Q: The target is Fur-regulated basic protein FbpA from Bacillales: MGILLRKAIEKKRNFLINKLINKGVYKKNDIHLFELTLTDLENEYIKISKIEEKESDDHSPCLRVHFI

The starting minibinder is: SDEDDEAFVHFVLIGQEYSRRFVKKLGKSLSTMQLGMMVFNTSRRILGPETARFVRKNEPMLREIAIEMVEEARRRLQ

Here is the predicted structure of the unmutated complex.
Amino acid sequence: MGILLRKAIEKKRNFLINKLINKGVYKKNDIHLFELTLTDLENEYIKISKIEEKESDDHSPCLRVHFI
Amino acid sequence: SDEDDEAFVHFVLIGQEYSRRFVKKLGKSLSTMQLGMMVFNTSRRILGPETARFVRKNEPMLREIAIEMVEEARRRLQ
């Protein structure tokens, strides 16, 4: 794996963890956030992003769009 | 900034998905560089105009990341 992509994935992981902590999520199924797979973190973030967009503003539903 | 970090993470999410799709569909027809540019352009389009300043500011890095995503997708497809 190239160095830029490795660092980008690390930044993504840290961002996802921080976003979940800010929403009061610290564990999933007794597994601490730092021990979750990247896929698990992404799935949890997508759930929060859909909820966050629904609660705040309909003008930027971008995350949902790019997975369709 | 928090907005730039969000745009960056969304770029990575989009780019990883489309690198897999493009390598699978076009990997035997196009070079890694060509597929990387397709991934970059598709990701920029999906991010939308509100991220345009972020994309312009970081374009060399984002293009290289897109190329690396294609390389990784090719490796995993084998």

A: Every structure and binding outcome here comes from computation rather than experiment.

Q: Can you tell me whether Met69Tyr with Glu72Leu makes this a weaker binder?

A: Yes, it is predicted to be weaker. In the binder's third helix, Met69 rests against target Leu5, and Glu72 against target Met1 and Leu5. The variant has no reliable placement on the target, so its new contacts are unknown, and neither edit can be blamed alone.

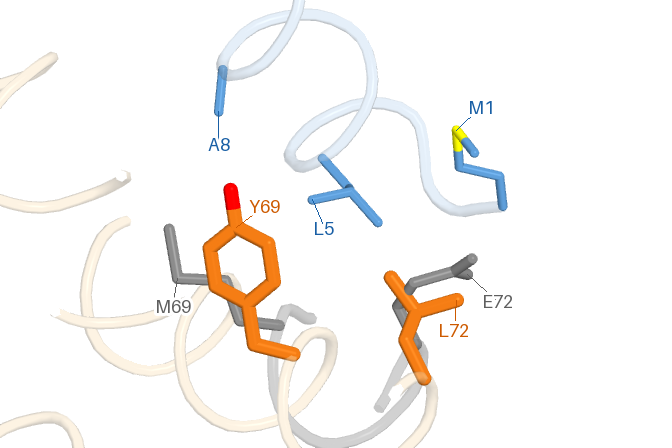
Met69Tyr and Glu72Leu near target Met1, Leu5 and Ala8, with old side chains gray, new ones orange and target residues blue. Dashes in these pictures mark polar contacts in a single prediction; the text goes by what most predictions agree on, which may be fewer bonds.

Q: Does Phe8Gln strengthen binding?

A: No, predicted binding gets weaker. Phe8, in the binder's first helix, lies against target Ala8 and Lys11, whereas the glutamine variant docks uncertainly. A polar amide is probably a poor substitute for a ring covering alanine's methyl group and lysine's hydrocarbon stem.

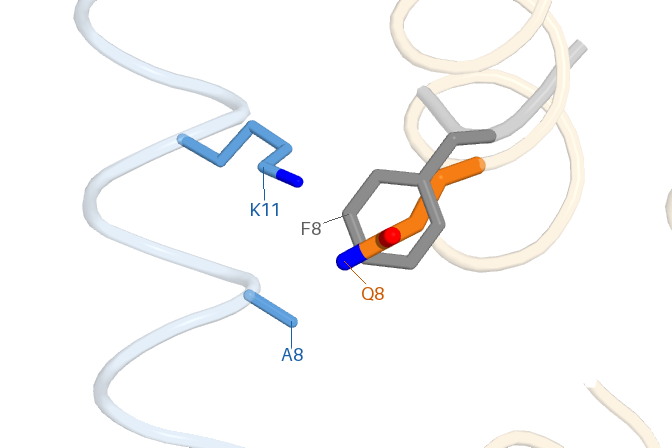
Phe8Gln beside target Ala8 and Lys11.

Q: So if I introduce Glu72Lys, does binding go down?

A: Yes, it is expected to drop. Glutamate touches target Met1 and Leu5, but lysine's contacts cannot be assigned with confidence. A positive charge may be unwelcome so near the target's amino terminus.

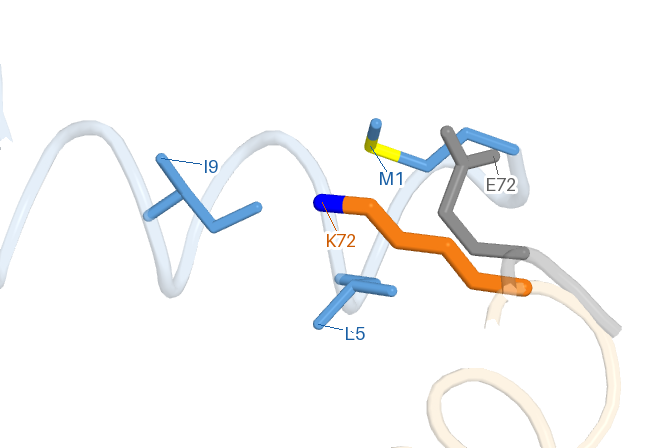
Glu72Lys beside target Met1, Leu5 and Ile9.

Q: Quick check on Glu68Ile: gain, loss, or wash?

A: A predicted loss. Binder Glu68 sits against target Gly2, Leu4 and Leu5 and hydrogen-bonds to the backbone of both leucines. Glutamate suits the start of a helix, where backbone NH groups lack partners. Isoleucine's side chain cannot accept those bonds, which may explain why no clear binding arrangement emerges.

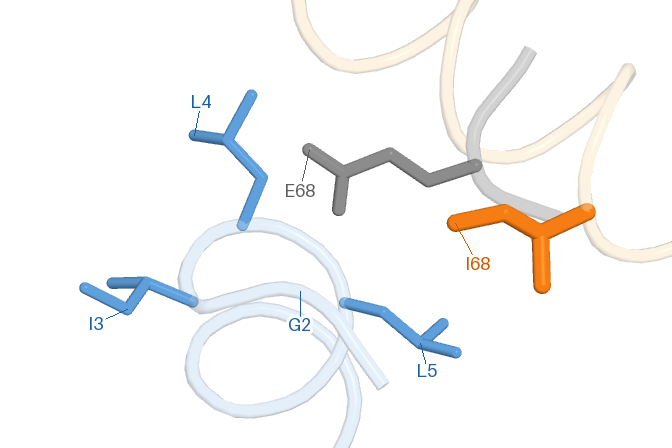
Glu68Ile beside target Gly2, Ile3, Leu4 and Leu5.

Q: I wonder whether Glu17Arg makes the binder weaker.

A: Not weaker; far stronger in the prediction, and this becomes the parent sequence, the one later edits build on. Glu17, in the binder's first helix, has no consistent partner, while arginine reaches target Phe67. Binder Asp5 also settles against target Lys11, already its salt-bridge partner. Arginine's long side chain and flat, charged tip suit aromatic rings, which could account for part of the gain.

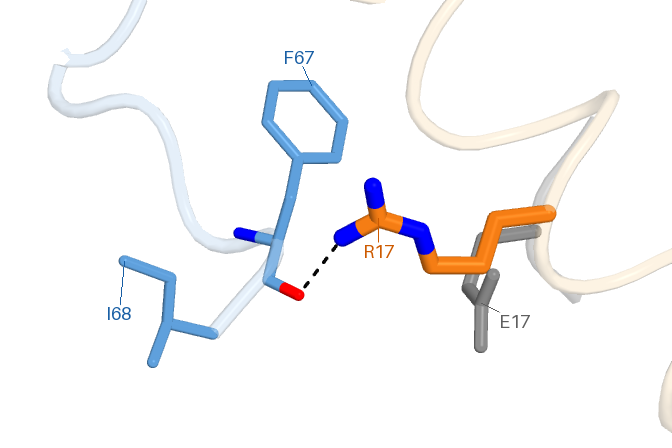
Glu17Arg beside target Phe67 and Ile68.

Q: Does Val12Asp with Ile46Glu strengthen binding?

A: No, modelled binding gets far weaker. Binder Val12 leans on target Lys12, and binder Ile46, in the second helix, only grazes target His66. The variant cannot be placed reliably. Burying charges where hydrophobic side chains sat may disrupt the interface or the binder's own fold, but this round does not separate the edits.

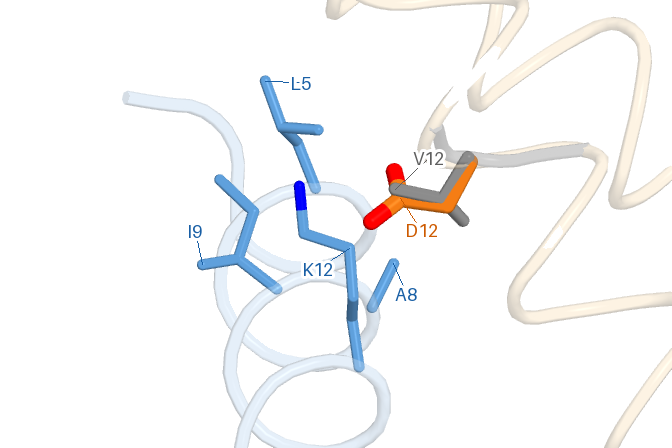
Val12Asp, overlaid on the parent sequence's pose, near target Leu5, Ala8, Ile9 and Lys12.

Q: If I introduce Ile65Leu, does binding go down?

A: No, predicted binding goes up, and the edit joins the parent sequence. In the binder's third helix, isoleucine touches only target Leu4, while leucine reaches Leu4, Leu5 and Ala8. Branching farther from the backbone seems to fit this hydrophobic patch better, even though binder His10 loses contact with target Val65.

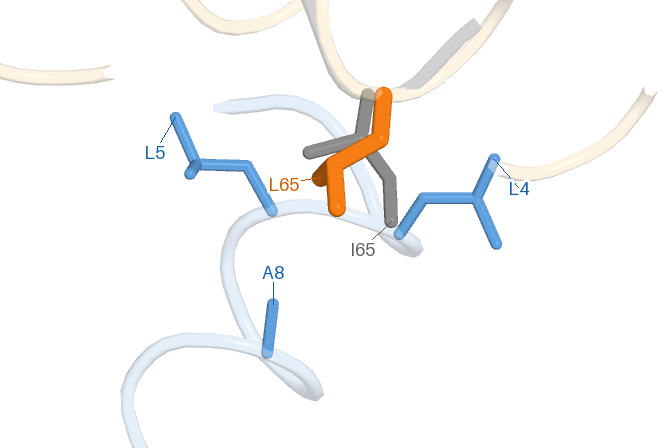
Ile65Leu beside target Leu4, Leu5 and Ala8.

Q: His10Phe with Glu72Lys: gain, loss, or wash?

A: A large predicted loss. Binder His10 hydrogen-bonds to target Tyr45 and nestles against Tyr45 and Phe67, while binder Glu72 meets target Met1 and Leu5. The variant's docking is unresolved. Phenylalanine keeps a ring but cannot form that hydrogen bond. However, Glu72Lys is already unfavorable alone, so the cost of His10Phe remains unclear.

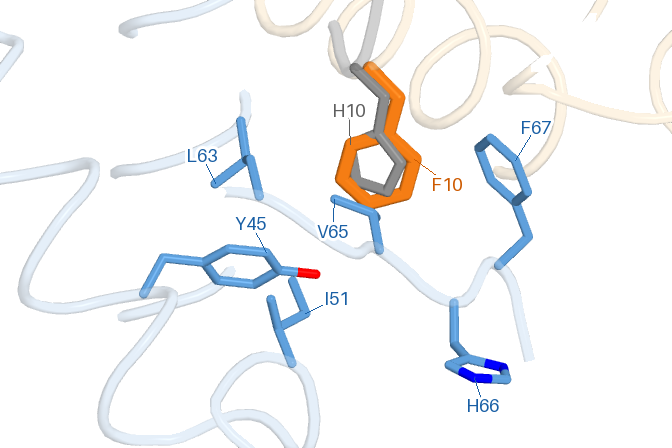
His10Phe among target residues including Tyr45, Val65 and Phe67.

Q: Would Glu68Thr make this a weaker binder?

A: Yes, far weaker by computation. Binder Glu68 hydrogen-bonds to the backbone of target Leu4 and Leu5, and with threonine there is no trustworthy pose. Threonine is polar, but short and uncharged. Together with the isoleucine result, this suggests that the site needs glutamate's reach, its charge, or both.

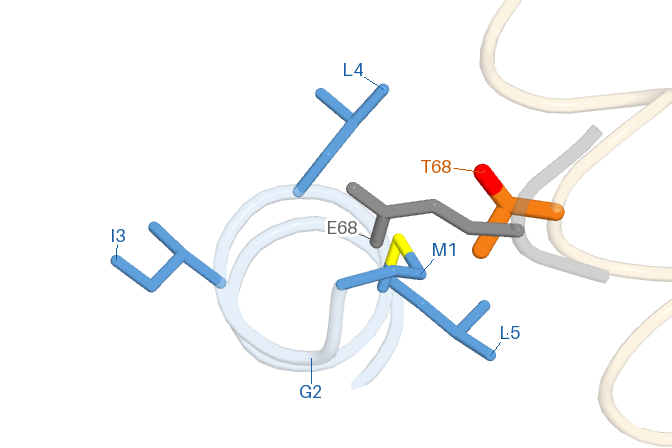
Glu68Thr beside the target stretch from Met1 to Leu5.

Q: Does Asp5Tyr with Glu6Ala strengthen binding?

A: No, predicted binding gets much weaker. Binder Asp5 forms a salt bridge with target Lys11, and both Asp5 and its neighbor Glu6 touch target Phe15. The replacements leave the binder's position uncertain. Removing both acids near a basic stretch of the target plausibly costs attraction, though each edit's share is unknown.

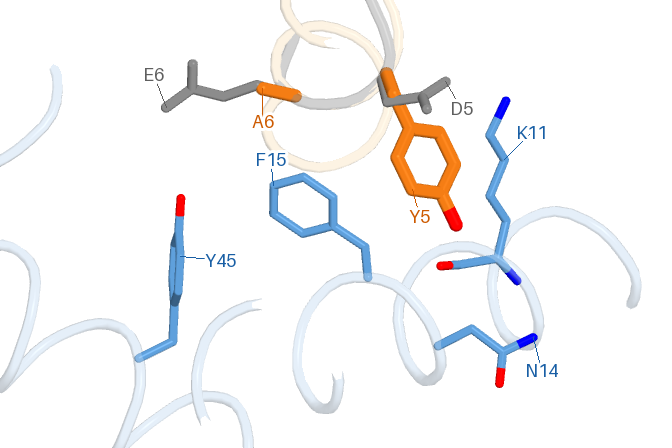
Asp5Tyr and Glu6Ala, overlaid on the parent sequence's pose, near target Lys11, Asn14, Phe15 and Tyr45.

Q: So if I introduce Asp5Glu, does binding go down?

A: No, it is predicted to hold about steady, and the parent sequence keeps Asp5. Glutamate stays against target Phe15 but gives up the salt bridge and packing with Lys11. Meanwhile, binder Arg17 gains a salt bridge with target Glu42. These changes may offset each other, or neither may matter much.

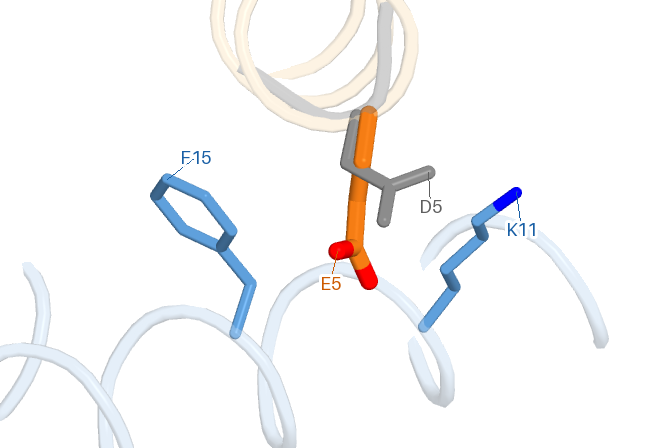
Asp5Glu beside target Lys11 and Phe15.

Q: Quick check on Leu13Met with Tyr18Leu: gain, loss, or wash?

A: A computed gain, and both edits enter the parent sequence. Binder Leu13 touches target Lys12, Glu42 and Tyr45, and methionine trades Lys12 for target Ile46. Binder Tyr18 only brushes target His66, while leucine there has no lasting contact. Nearby, binder Arg17 forms a salt bridge with target Glu42, and binder Arg21 meets target Ile68. Flexible methionine may fit this surface better, or removing tyrosine may let the neighboring arginines settle; neither edit is isolated.

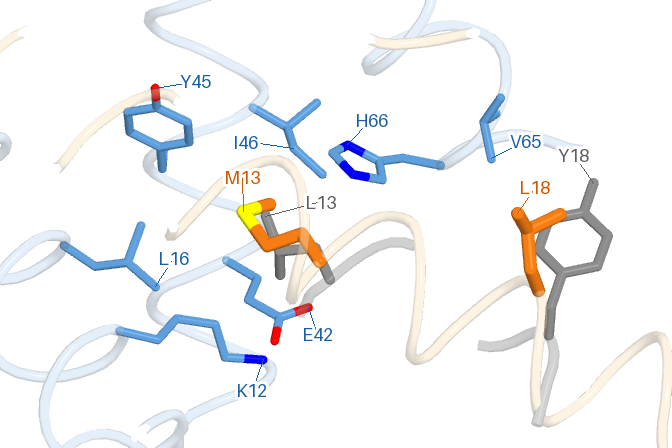
Leu13Met and Tyr18Leu near target Lys12, Glu42, Tyr45, Ile46 and His66.

Q: Can you tell me whether Glu6Arg weakens the binder?

A: Not weaker, just about equivalent in the prediction, so Glu6 stays. Either side chain lies against target Phe15, and binder Met13 picks up a contact with target Lys12. Tolerance of a charge reversal suggests that position 6 works through its hydrocarbon stem more than its charged tip.

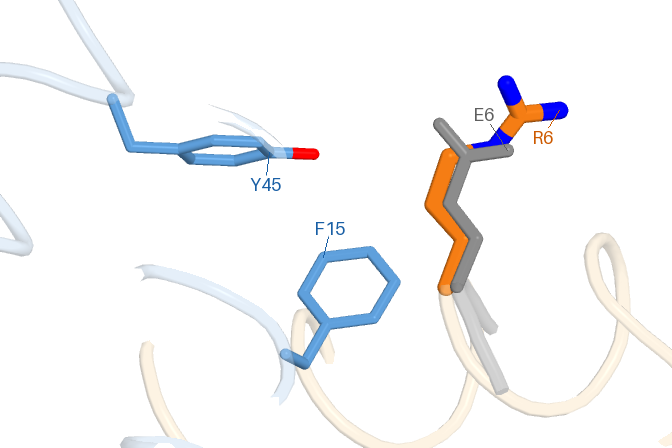
Glu6Arg beside target Phe15 and Tyr45.

Q: Does Met13Gln strengthen binding?

A: No, modelled binding gets far weaker. Methionine fits against target Glu42, Tyr45 and Ile46, whereas glutamine touches target Lys12 and His66, hydrogen-bonding to the latter. Binder His10 loses its hydrogen bond and packing with target Tyr45, and binder Gln16 loses its hydrogen bond to target Lys12. Binder Glu68 adds a bond to the backbone of target Ile3, apparently too little to compensate. Since glutamine and methionine are similar in size, hydrophobic character is probably what position 13 needs.

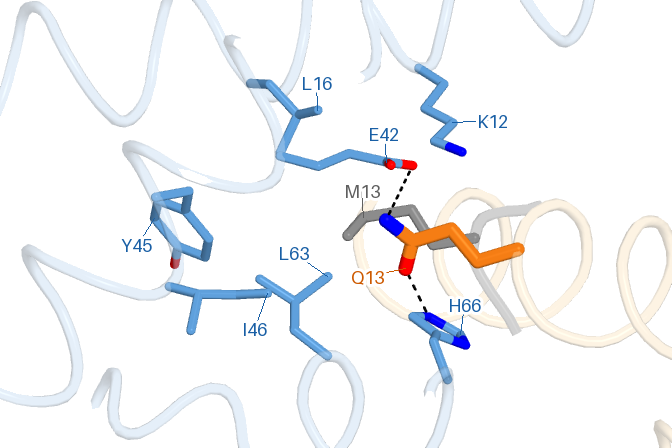
Met13Gln near target Lys12, Glu42, Tyr45, Ile46 and His66.

Q: If I introduce Leu65Val and Glu68Ala, does binding go down?

A: Yes, predicted binding drops sharply. Binder Leu65 covers target Leu4, Leu5 and Ala8, but valine reaches only Leu4. Alanine at binder position 68 touches only target Leu5 and loses the backbone hydrogen bonds. Binder Met69 also lets go of Leu5, although binder Met13 gains contact with target Lys12. Both shorter side chains plausibly loosen the hold on the target's first helix, consistent with earlier rounds.

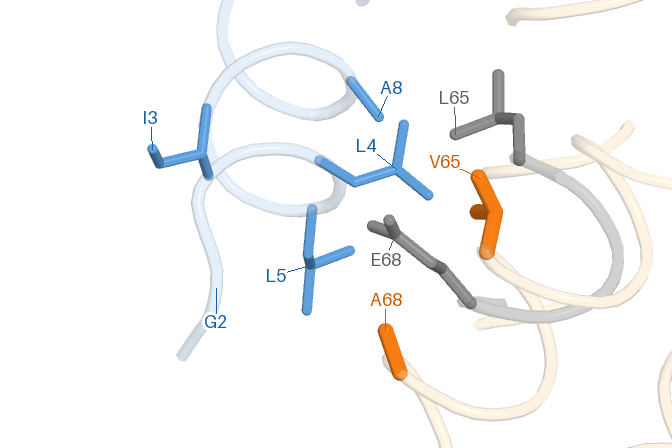
Leu65Val and Glu68Ala beside target Gly2, Leu4, Leu5 and Ala8.

Q: Leu18Trp with Glu72Tyr: gain, loss, or wash?

A: A predicted wash, so the parent sequence is unchanged. Neither leucine nor tryptophan at binder position 18 holds a target contact. Tyrosine at 72 meets target Met1 and Leu5 just as glutamate does, and binder Met13 adds a contact with target Lys12. Position 72 therefore seems not to require a negative charge, at least in this pairing.

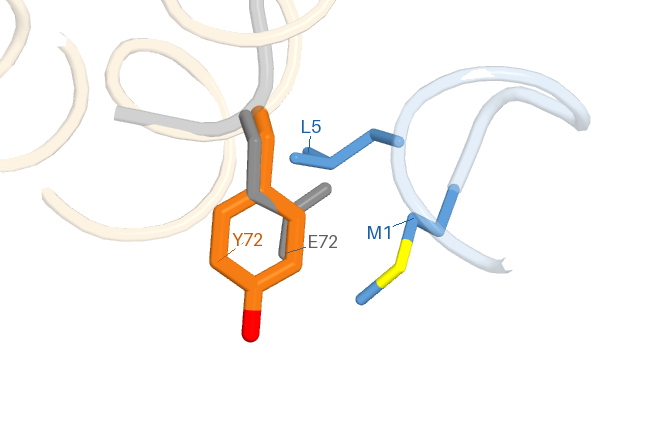
Glu72Tyr beside target Met1 and Leu5.

Q: Which design comes out best overall?

A: The one carrying Leu13Met, Glu17Arg, Tyr18Leu and Ile65Leu. It is predicted to bind far better than the start, with a confidently modelled interface.

Its sequence is: SDEDDEAFVHFVMIGQRLSRRFVKKLGKSLSTMQLGMMVFNTSRRILGPETARFVRKNEPMLRELAIEMVEEARRRLQ

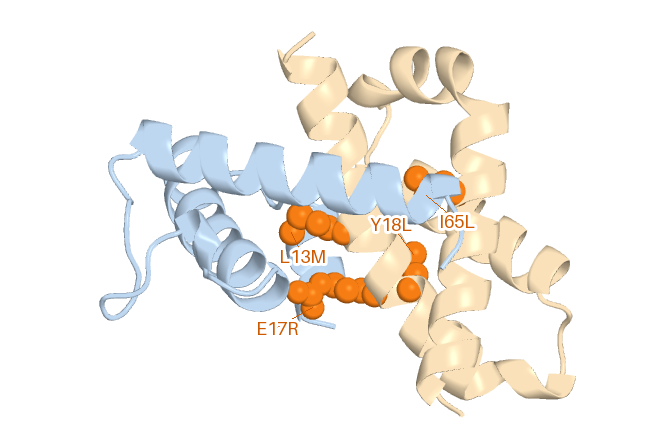
The whole final complex, with the target pale blue, the binder pale orange and side chains that differ from the start as orange spheres.

Q: What does this target want from a binder?

A: The predictions favor an interface carried by the binder's first and third helices. On the first, they favor hydrophobic side chains at Phe8, Met13 and probably Val12, facing the target around Ala8, Lys12 and Tyr45. Arginine at 17 is strongly preferred over glutamate and ends up paired with target Glu42. The best model also keeps hydrogen bonds from binder His10 to target Tyr45, Gln16 to target Lys12, and Arg21 to the backbone of target Ile68, though their individual worth is untested.

On the third helix, they favor leucine at 65 to cover target Leu4, Leu5 and Ala8, and glutamate at 68 to bond with the backbone where that target helix begins.

They disfavor glutamine at binder positions 8 and 13, lysine at 72, and shorter, uncharged side chains at 68. Adding acids at both 12 and 46 also fares poorly, as do Asp5Tyr with Glu6Ala and Met69Tyr with Glu72Leu. There appears to be more freedom at 18, and room for glutamate at 5, arginine at 6 or tyrosine at 72.